# Mutations in an antibody Fv modelled against a Thermotogota DUF2007 domain-containing protein

The target, a DUF2007 domain-containing protein from Thermotogota, had this sequence: MKKLKEAIQLYEAKLIKGILENEGIEVRLQPSDIAYTDTIYFGEGSITDVLVPDEMLEKAKNILKEYRGKEQ

The starting antibody Fv had these chains: VH: QVQLQQSGPRLVRPSQTLSLTCAISGDSISEIYLQWSWIRQSPSRGLEWLGRTLFNGGWNNDYAVSVKSRITVNPDTSRNQFTLQLNSVTPEDTALYYCARYDTVSETDAFEYWGQGTLVTVSS VL: QSALTQPASVSGSPGQSITISCTGTSSNIGGTNNVTWYQQHPDKAPKVLLYYVSNRASGVSSRFSGSKSGNTASLTISGLQAEDQADYHCSSYASNDLYVFGGGTKLTVL

This is the structural model for those sequences.
Amino acid sequence: MKKLKEAIQLYEAKLIKGILENEGIEVRLQPSDIAYTDTIYFGEGSITDVLVPDEMLEKAKNILKEYRGKEQ
Amino acid sequence: QVQLQQSGPRLVRPSQTLSLTCAISGDSISEIYLQWSWIRQSPSRGLEWLGRTLFNGGWNNDYAVSVKSRITVNPDTSRNQFTLQLNSVTPEDTALYYCARYDTVSETDAFEYWGQGTLVTVSS
Amino acid sequence: QSALTQPASVSGSPGQSITISCTGTSSNIGGTNNVTWYQQHPDKAPKVLLYYVSNRASGVSSRFSGSKSGNTASLTISGLQAEDQADYHCSSYASNDLYVFGGGTKLTVL
Repeated sequence: MKKLKEAIQLYEAKLIKGILENEGIEVRLQPSDIAYTDTIYFGEGSITDVLVPDEMLEKAKNILKEYRGKEQ
Repeated sequence: QVQLQQSGPRLVRPSQTLSLTCAISGDSISEIYLQWSWIRQSPSRGLEWLGRTLFNGGWNNDYAVSVKSRITVNPDTSRNQFTLQLNSVTPEDTALYYCARYDTVSETDAFEYWGQGTLVTVSS
Repeated sequence: QSALTQPASVSGSPGQSITISCTGTSSNIGGTNNVTWYQQHPDKAPKVLLYYVSNRASGVSSRFSGSKSGNTASLTISGLQAEDQADYHCSSYASNDLYVFGGGTKLTVL
């Protein structure tokens, strides 16, 4: 698994997860490496990394790059 | 093409409220993957992010700690614009104010679209 | 002061290479690769140069490169050209502070 997005808000990570899973890409959300927060539980406002399989990283980037083009 | 057009007064007196408007064309302000921010720039502090509004099934606002007690960012879906209100201004709030769009979904993941800038002077 | 520390100014001659530093903490630069560099010419809004430390934005010359070690990110410009004379800003998107910026660096090409 490789990091596609790092240290974003949890709600942002959930939106990206939805977009990529609709395209068949496995997505894992995990606490960011700067997550020596005093909070053990992940809730809203948590700092989150978005991971995808190594072989899917470039495909995931391309999906996100073109996402707004589909909205036109 | 996405464009951000700013408007508002350029001179504000101390203790008053600074109000600016950013009108959006080429996008909808309620697009759930877009973030609409205010950023200011001064010679002494450089660029400083102030706050944002975004739509995620409801409107969510986030503000920089330094201004959190004085700032409001308001979306206006009917006019496709958003506003900055900064209360109780002092001369230290004199700066060039920008609105900007951030798209976390975009691969670039940066402030790619900026308004033209509005220089606001706070002075008696 | 700015959350991230940049030198106030840097200068170089055409054809030379220069490096601009951006130093933060483990809560921002040190803890994330979500680090962005902007170029700003006079009277213009900032323009994205690099994102995620080292990725060039569309249309940005390969003369611009980026790196990060510990709490310091670096922008390197090789083969300096007159049009590179501008202000350069670093930023980080991390922690509860969301977006933090450096104070900016004025690059002069002599």

The site had a helical face, where target L15, I16, I19, L64 and Y67 formed a hydrophobic patch bordered by Y11, E12, R68 and E71. Beside it lay a strand running from target K5 to Q9 and a loop around I34. In the starting design, the heavy chain covered the helices and reached target K5, while the light chain lay mainly along the strand.

Numbering is sequential along each chain and follows no antibody scheme. All structures and outcomes described here were computed, and none was measured. Each candidate was made from the best design so far and compared with it.

## Light-chain Y52Q + N96D

The predicted effect of light-chain Y52Q + N96D was negative. Light-chain Y52, in CDR-L2, had rested against target K5 and E6 and hydrogen bonded to the E6 backbone, whereas light-chain N96, in CDR-L3, had only grazed target G45. The candidate could not be placed reliably on the target, so its contacts were unknown. Losing the aromatic ring was a plausible cause, but the mutations were not tested separately. Neither was kept.

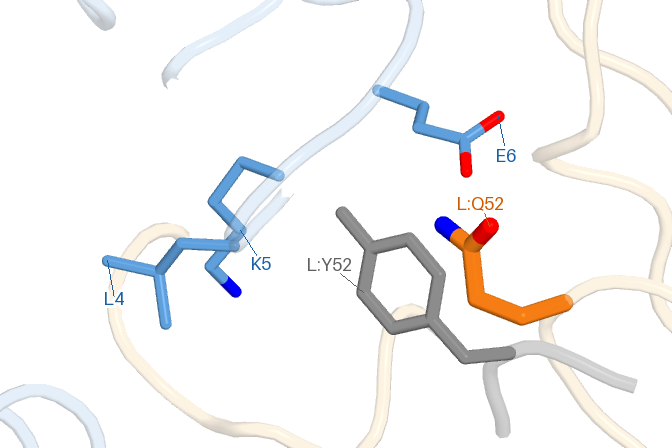
Light-chain Y52Q beside target L4, K5 and E6, with the old side chain in gray, the new one in orange and target residues in blue. Here and below, any dashes link polar atoms that lie close in one sampled model; the description keeps to bonds found in a majority of the models.

## Heavy-chain D109E

Heavy-chain D109E lowered predicted affinity and was dropped. The aspartate, in CDR-H3, had formed a salt bridge with target K5, and the glutamate variant gave no dependable model of the complex. Because glutamate keeps the charge but adds a methylene group, the result suggested that side-chain length mattered here.

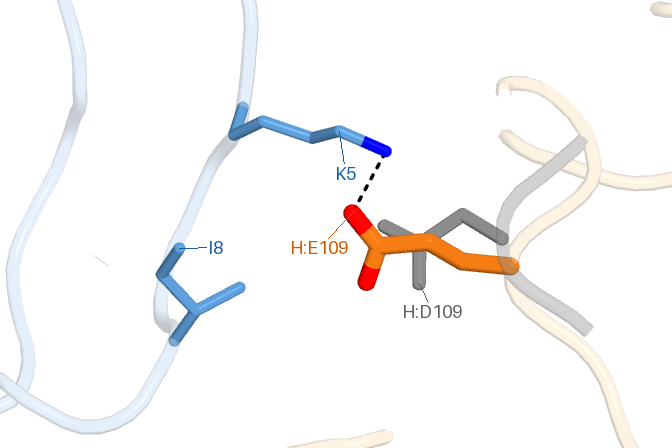
Heavy-chain D109E with target K5 and I8.

## Heavy-chain N56D + light-chain N33F

The candidate carrying heavy-chain N56D + light-chain N33F was expected to be a weaker binder. Heavy-chain N56, in CDR-H2, had leaned on target Y11, and light-chain N33, in CDR-L1, had hydrogen bonded to target E6 through both backbone and side chain. The new binding mode was uncertain. A phenyl ring cannot replace an amide's hydrogen bond, and aspartate adds negative charge in the region of target E12, so either mutation may have contributed. The starting design was retained.

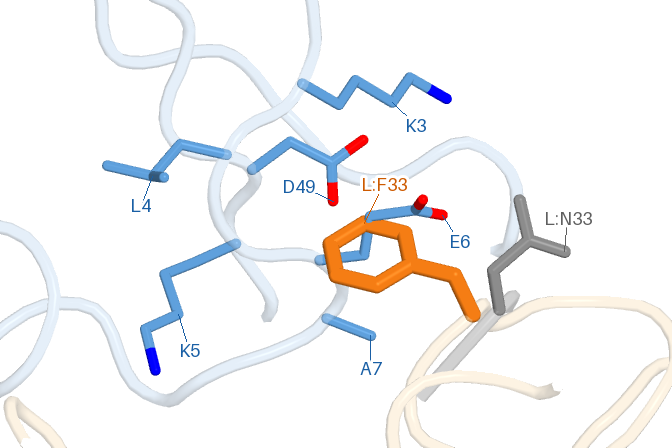
Light-chain N33F, overlaid on the earlier design's pose, with target K3 to A7 and D49.

## Heavy-chain R52M + light-chain A94F

With heavy-chain R52M + light-chain A94F, predicted affinity was essentially unchanged, and the pair was not adopted. Heavy-chain R52, in CDR-H2, had made a salt bridge with target E12 and a hydrogen bond to Y11, whereas methionine only brushed Y11. Light-chain position 94, in CDR-L3, stayed at the fringe near target I34.

Elsewhere, heavy-chain E31 and I32 gained contact with target R68, while heavy-chain Y33 and V105 lost some packing against the helices. These contacts did not readily explain why losing the salt bridge cost so little.

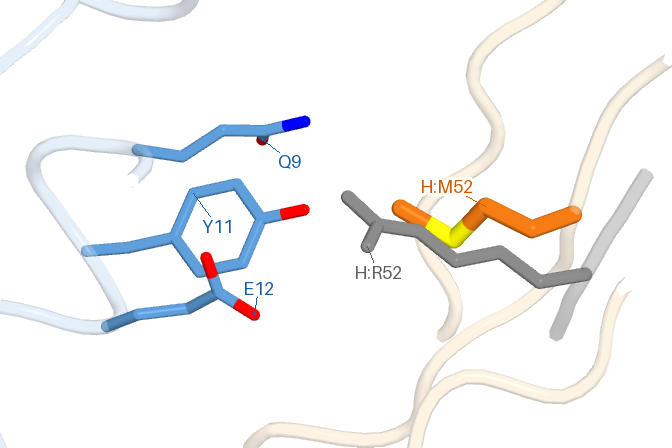
Heavy-chain R52M with target Q9, Y11 and E12.

## Light-chain G31Y

Light-chain G31Y had a negative predicted effect and was set aside. The glycine, in CDR-L1, had lightly touched target D33 and I34, and no trustworthy pose emerged with tyrosine. The ring may have crowded the target loop, or CDR-L1 may have needed glycine's backbone freedom.

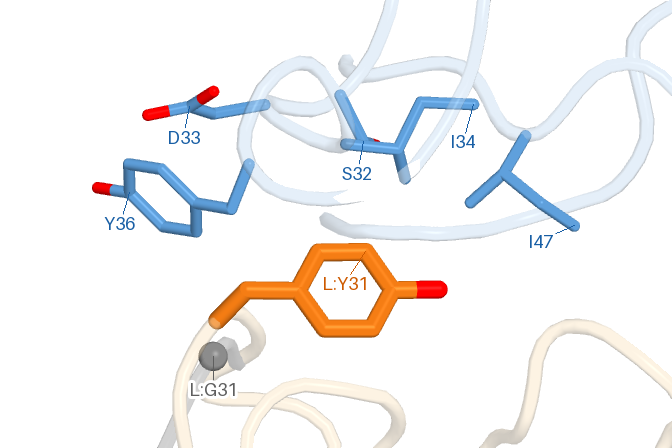
Light-chain G31Y with target S32, D33, I34, Y36 and I47.

## Light-chain N33S

Predicted affinity was lower with light-chain N33S, so the asparagine stayed. It had packed against and hydrogen bonded to target E6, but the serine complex was too uncertain to interpret. Serine is polar yet shorter, and may not have reached the carboxylate. Together with the earlier phenylalanine candidate, this suggested a preference for the amide's size and bonding geometry.

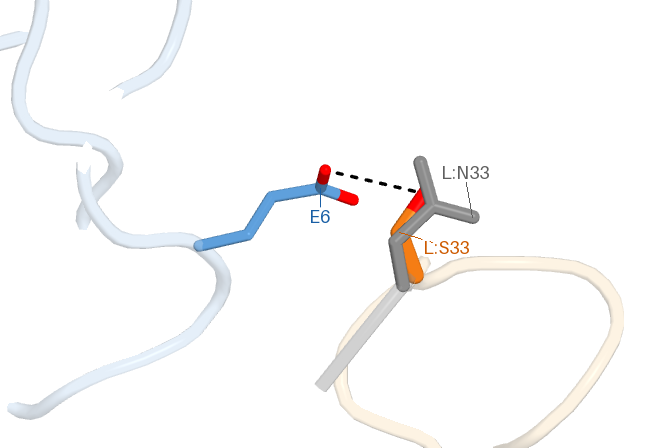
Light-chain N33S with target E6.

## Heavy-chain S106T

Heavy-chain S106T was expected to give a weaker binder and was not kept. This CDR-H3 serine had hydrogen bonded to target K5 through its backbone, and the candidate had no well-defined placement. Threonine offers the same backbone groups, but its branched side chain may have disturbed the loop shape that presented them.

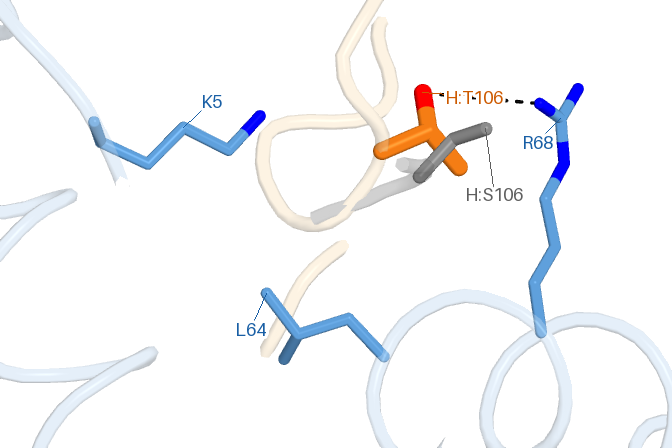
Heavy-chain S106T with target K5, L64 and R68.

## Heavy-chain Q35R + D109I

For heavy-chain Q35R + D109I, the predicted effect was negative. Heavy-chain Q35, in CDR-H1, had hydrogen bonded to target E12, and heavy-chain D109 had paired with target K5. New contacts could not be assigned with confidence. Isoleucine cannot form a salt bridge, and arginine, although opposite in charge to target E12, may have been too long for the space. Their separate effects were unresolved, and the starting design remained the best so far.

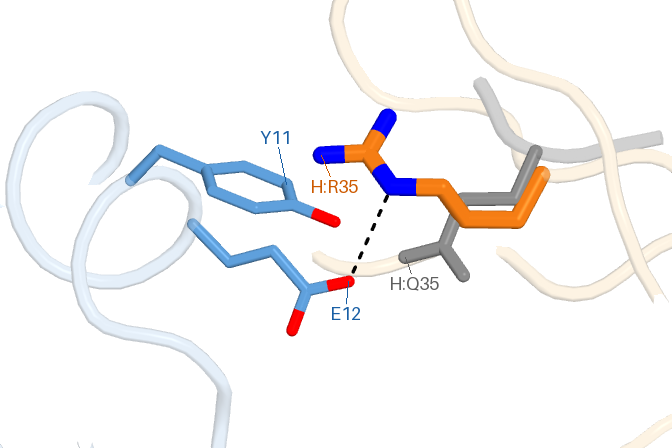
Heavy-chain Q35R with target Y11 and E12.

## Heavy-chain L34I + V105L

Heavy-chain L34I + V105L raised predicted affinity, and this candidate became the best design so far. Heavy-chain position 34, in CDR-H1, lay against target R68 both before and after. In CDR-H3, V105 had contacted target I19 and Y67, and leucine extended that contact to I16 and R68.

Heavy-chain E31 and I32 also engaged target R68, and heavy-chain D62 hydrogen bonded to target Y11, although some packing was lost elsewhere. Fuller coverage of the hydrophobic patch was a likely explanation, but neither mutation could be credited alone.

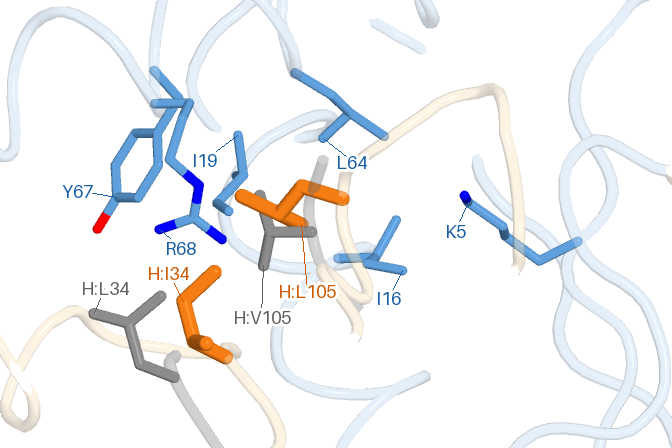
Heavy-chain L34I + V105L with target K5, I16, I19, L64, Y67 and R68.

## Heavy-chain E107R

Predicted affinity was much lower with heavy-chain E107R, which was discarded. In the best design so far, this CDR-H3 glutamate lay against target K61 and formed a salt bridge with it. The candidate yielded no reliable complex. Reversing the charge probably replaced attraction with repulsion from the lysine.

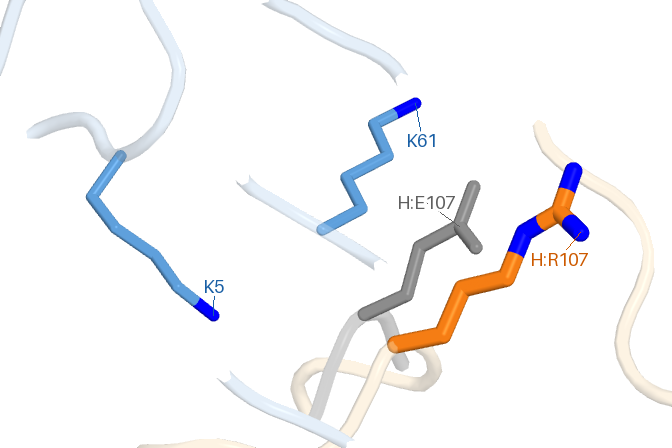
Heavy-chain E107R, overlaid on the earlier design's pose, with target K5 and K61.

## Heavy-chain L105I

The heavy-chain L105I candidate was expected to bind more weakly, so leucine was retained. Leucine had reached target I16, I19, Y67 and R68, while the placement with isoleucine was unresolved. The two residues are isomers, which pointed to shape: isoleucine, like the original valine, branches next to the backbone and may have fitted the patch less well.

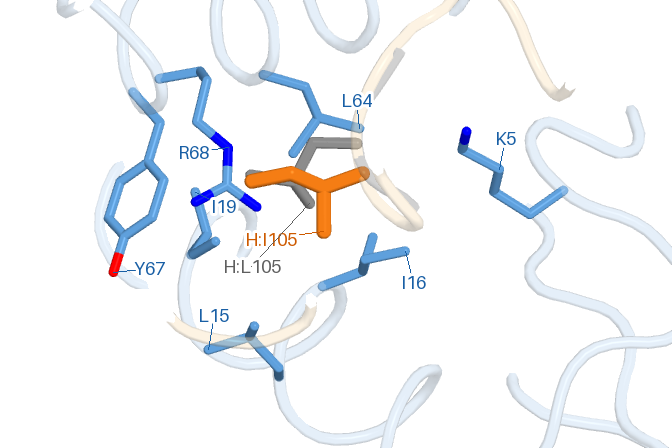
Heavy-chain L105I with target K5, L15, I16, I19, L64, Y67 and R68.

## Heavy-chain L54Y

The predicted effect of heavy-chain L54Y was positive, and it was carried forward. This CDR-H2 leucine had touched target Y11 and E12, whereas tyrosine packed against Y11 alone and the Fv shifted on the target. Heavy-chain Y33 and Q35 gained hydrogen bonds to target Y67 and Y11, respectively, and heavy-chain N56 settled against Y11. Heavy-chain E31 and I32 let go of target R68. The benefit may have come from packing between the aromatic rings, from the adjusted pose, or from both.

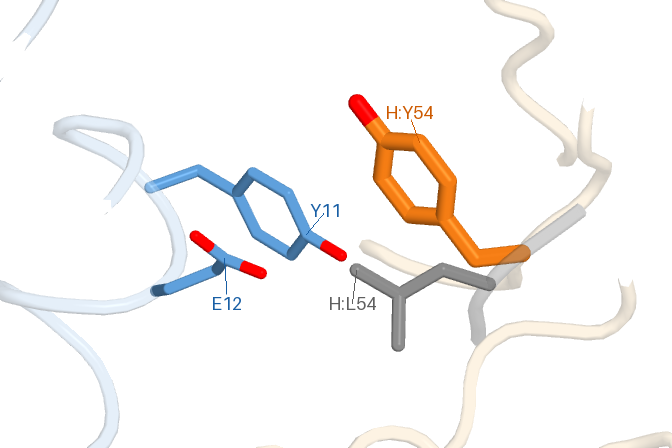
Heavy-chain L54Y with target Y11 and E12.

## Heavy-chain E31N

Heavy-chain E31N was expected to make a stronger binder and was adopted. The glutamate, in CDR-H1, had sat close to the similarly charged target E71, which the neutral asparagine only skimmed. Relief of repulsion was the simplest interpretation. Heavy-chain E112 also gained a salt bridge with target R68, while heavy-chain E107 lost its bridge to target K61 and heavy-chain T104 its backbone hydrogen bond to target K5.

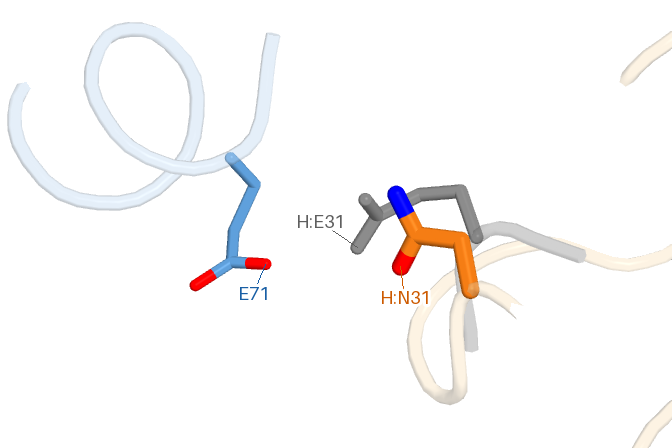
Heavy-chain E31N with target E71.

## Heavy-chain N31K

With heavy-chain N31K, predicted affinity was lower, and asparagine was kept. Lysine made closer contact with target E71 and hydrogen bonded to its backbone. Some contacts formed elsewhere too, but heavy-chain Y33 came away from target L15 and I19, and heavy-chain R52 lost its salt bridge with target E12. A gain at the rim seemed to have come at the expense of the centre of the interface.

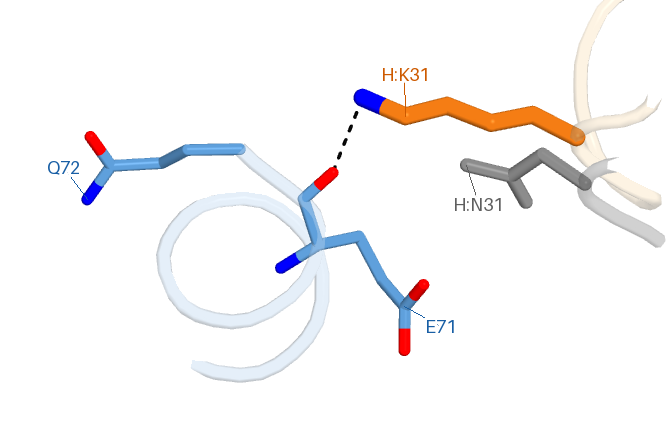
Heavy-chain N31K with target E71 and Q72.

## Heavy-chain Y54Q

Heavy-chain Y54Q had a strongly negative predicted effect and was rejected. Like tyrosine, glutamine lay against target Y11, and it added a hydrogen bond there. New contacts also appeared at target K5 and E6. However, heavy-chain Q35 lost its bond to target Y11, heavy-chain L105 left target I19, and light-chain Y93 left target I8. Taken with the leucine result, this suggested that a broad aromatic surface suited the position better than an aliphatic or flexible polar side chain.

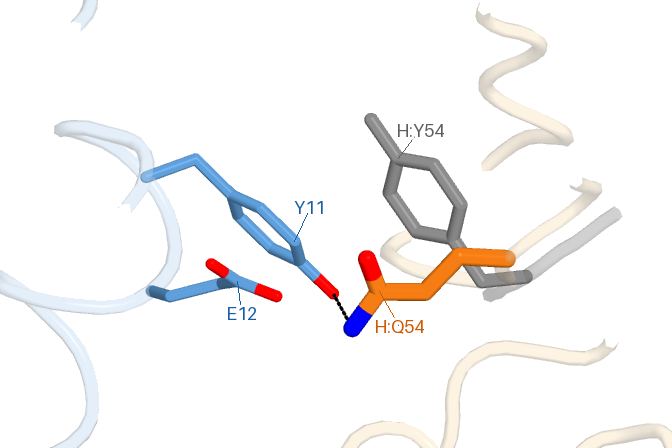
Heavy-chain Y54Q with target Y11 and E12.

## Heavy-chain T104I + light-chain S95I

Predicted affinity was higher for heavy-chain T104I + light-chain S95I, and both were carried forward. In CDR-H3, threonine had packed against target E12, and isoleucine reached L15 as well. In CDR-L3, serine had scarcely met target I47, whereas isoleucine rested on target Y41. Light-chain N34 gained contact with target E6, and light-chain Y93 exchanged target I8 for I34. Both mutations replaced a small hydroxyl side chain with a larger hydrophobic one, probably burying more nonpolar surface, though their individual shares were unknown.

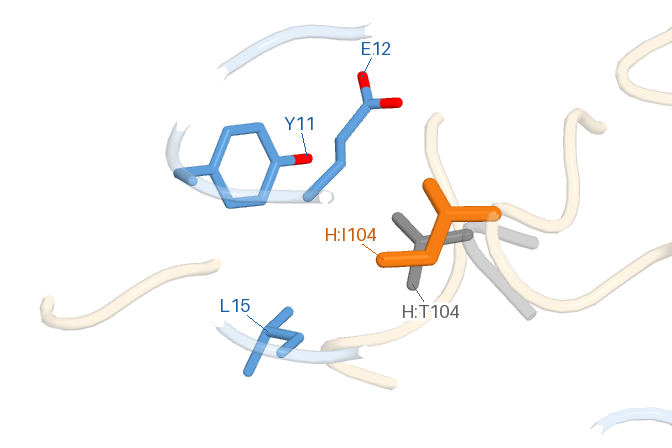
Heavy-chain T104I with target Y11, E12 and L15.

## Light-chain Y93P

Light-chain Y93P had a positive predicted effect and was kept. The tyrosine, in CDR-L3, had contacted target A7, I34 and I47. Proline retained only A7, while light-chain L98 gained packing against target Q9. The contacts alone did not explain the improvement, although proline may have held the loop in a favorable shape.

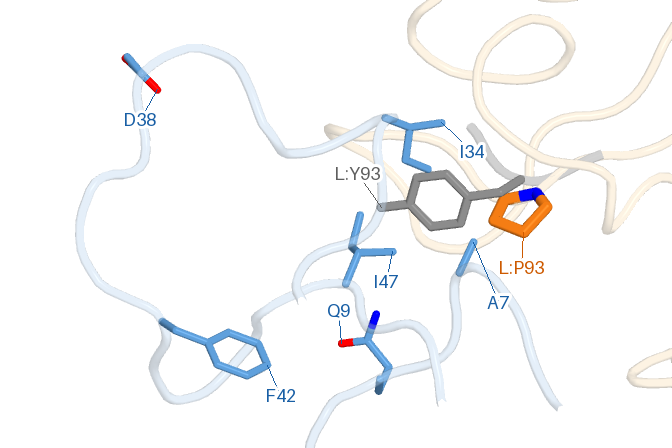
Light-chain Y93P with target A7, Q9, I34, D38, F42 and I47.

## The final design

The best design overall carried heavy-chain E31N + L34I + L54Y + T104I + V105L and light-chain Y93P + S95I. Its predicted affinity was far higher than that of the starting design, and its interface was modelled with confidence.

Its sequence was: VH: QVQLQQSGPRLVRPSQTLSLTCAISGDSISNIYIQWSWIRQSPSRGLEWLGRTYFNGGWNNDYAVSVKSRITVNPDTSRNQFTLQLNSVTPEDTALYYCARYDILSETDAFEYWGQGTLVTVSS VL: QSALTQPASVSGSPGQSITISCTGTSSNIGGTNNVTWYQQHPDKAPKVLLYYVSNRASGVSSRFSGSKSGNTASLTISGLQAEDQADYHCSSPAINDLYVFGGGTKLTVL

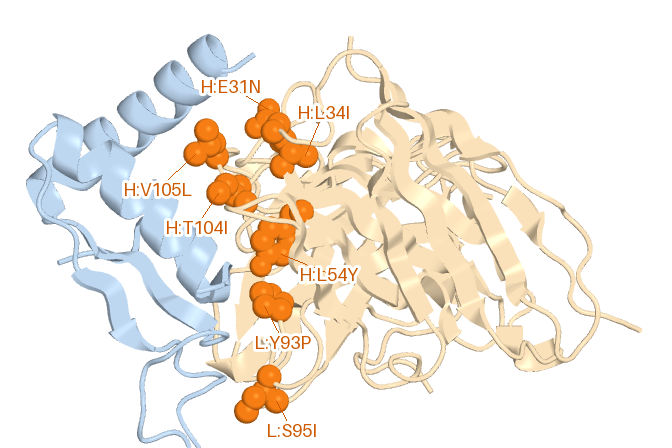
The whole final complex, with the target in pale blue, the Fv in pale orange and side chains that differ from the start as orange spheres.

## What the target wanted from a binder

On the helices, the predictions favored hydrophobic side chains of a particular shape. Heavy-chain Y33, I104 and L105 together covered target L15, I19 and Y67, with leucine preferred to isoleucine at position 105. Target Y11 was best matched by an aromatic ring at heavy-chain position 54. Heavy-chain Q35 and R52 supplied polar partners for target E12, although R52 was replaced without clear cost in one paired candidate.

Along the strand, the predictions favored keeping the existing polar contacts: heavy-chain D109 and the S106 backbone for target K5, and light-chain N33 and Y52 for target E6. Nearby in the light chain, they favored glycine at position 31, proline at 93 and, as part of a pair, isoleucine at 95.

The clearest things to avoid were arginine at heavy-chain position 107, near target K61, and glutamine in place of the ring at heavy-chain position 54. Beside target E71, a neutral amide at heavy-chain position 31 fared better than either charge. Even conservative mutations facing target K5 lowered predicted affinity, and an added hydrogen bond did not help when accompanied by lost packing on the hydrophobic patch.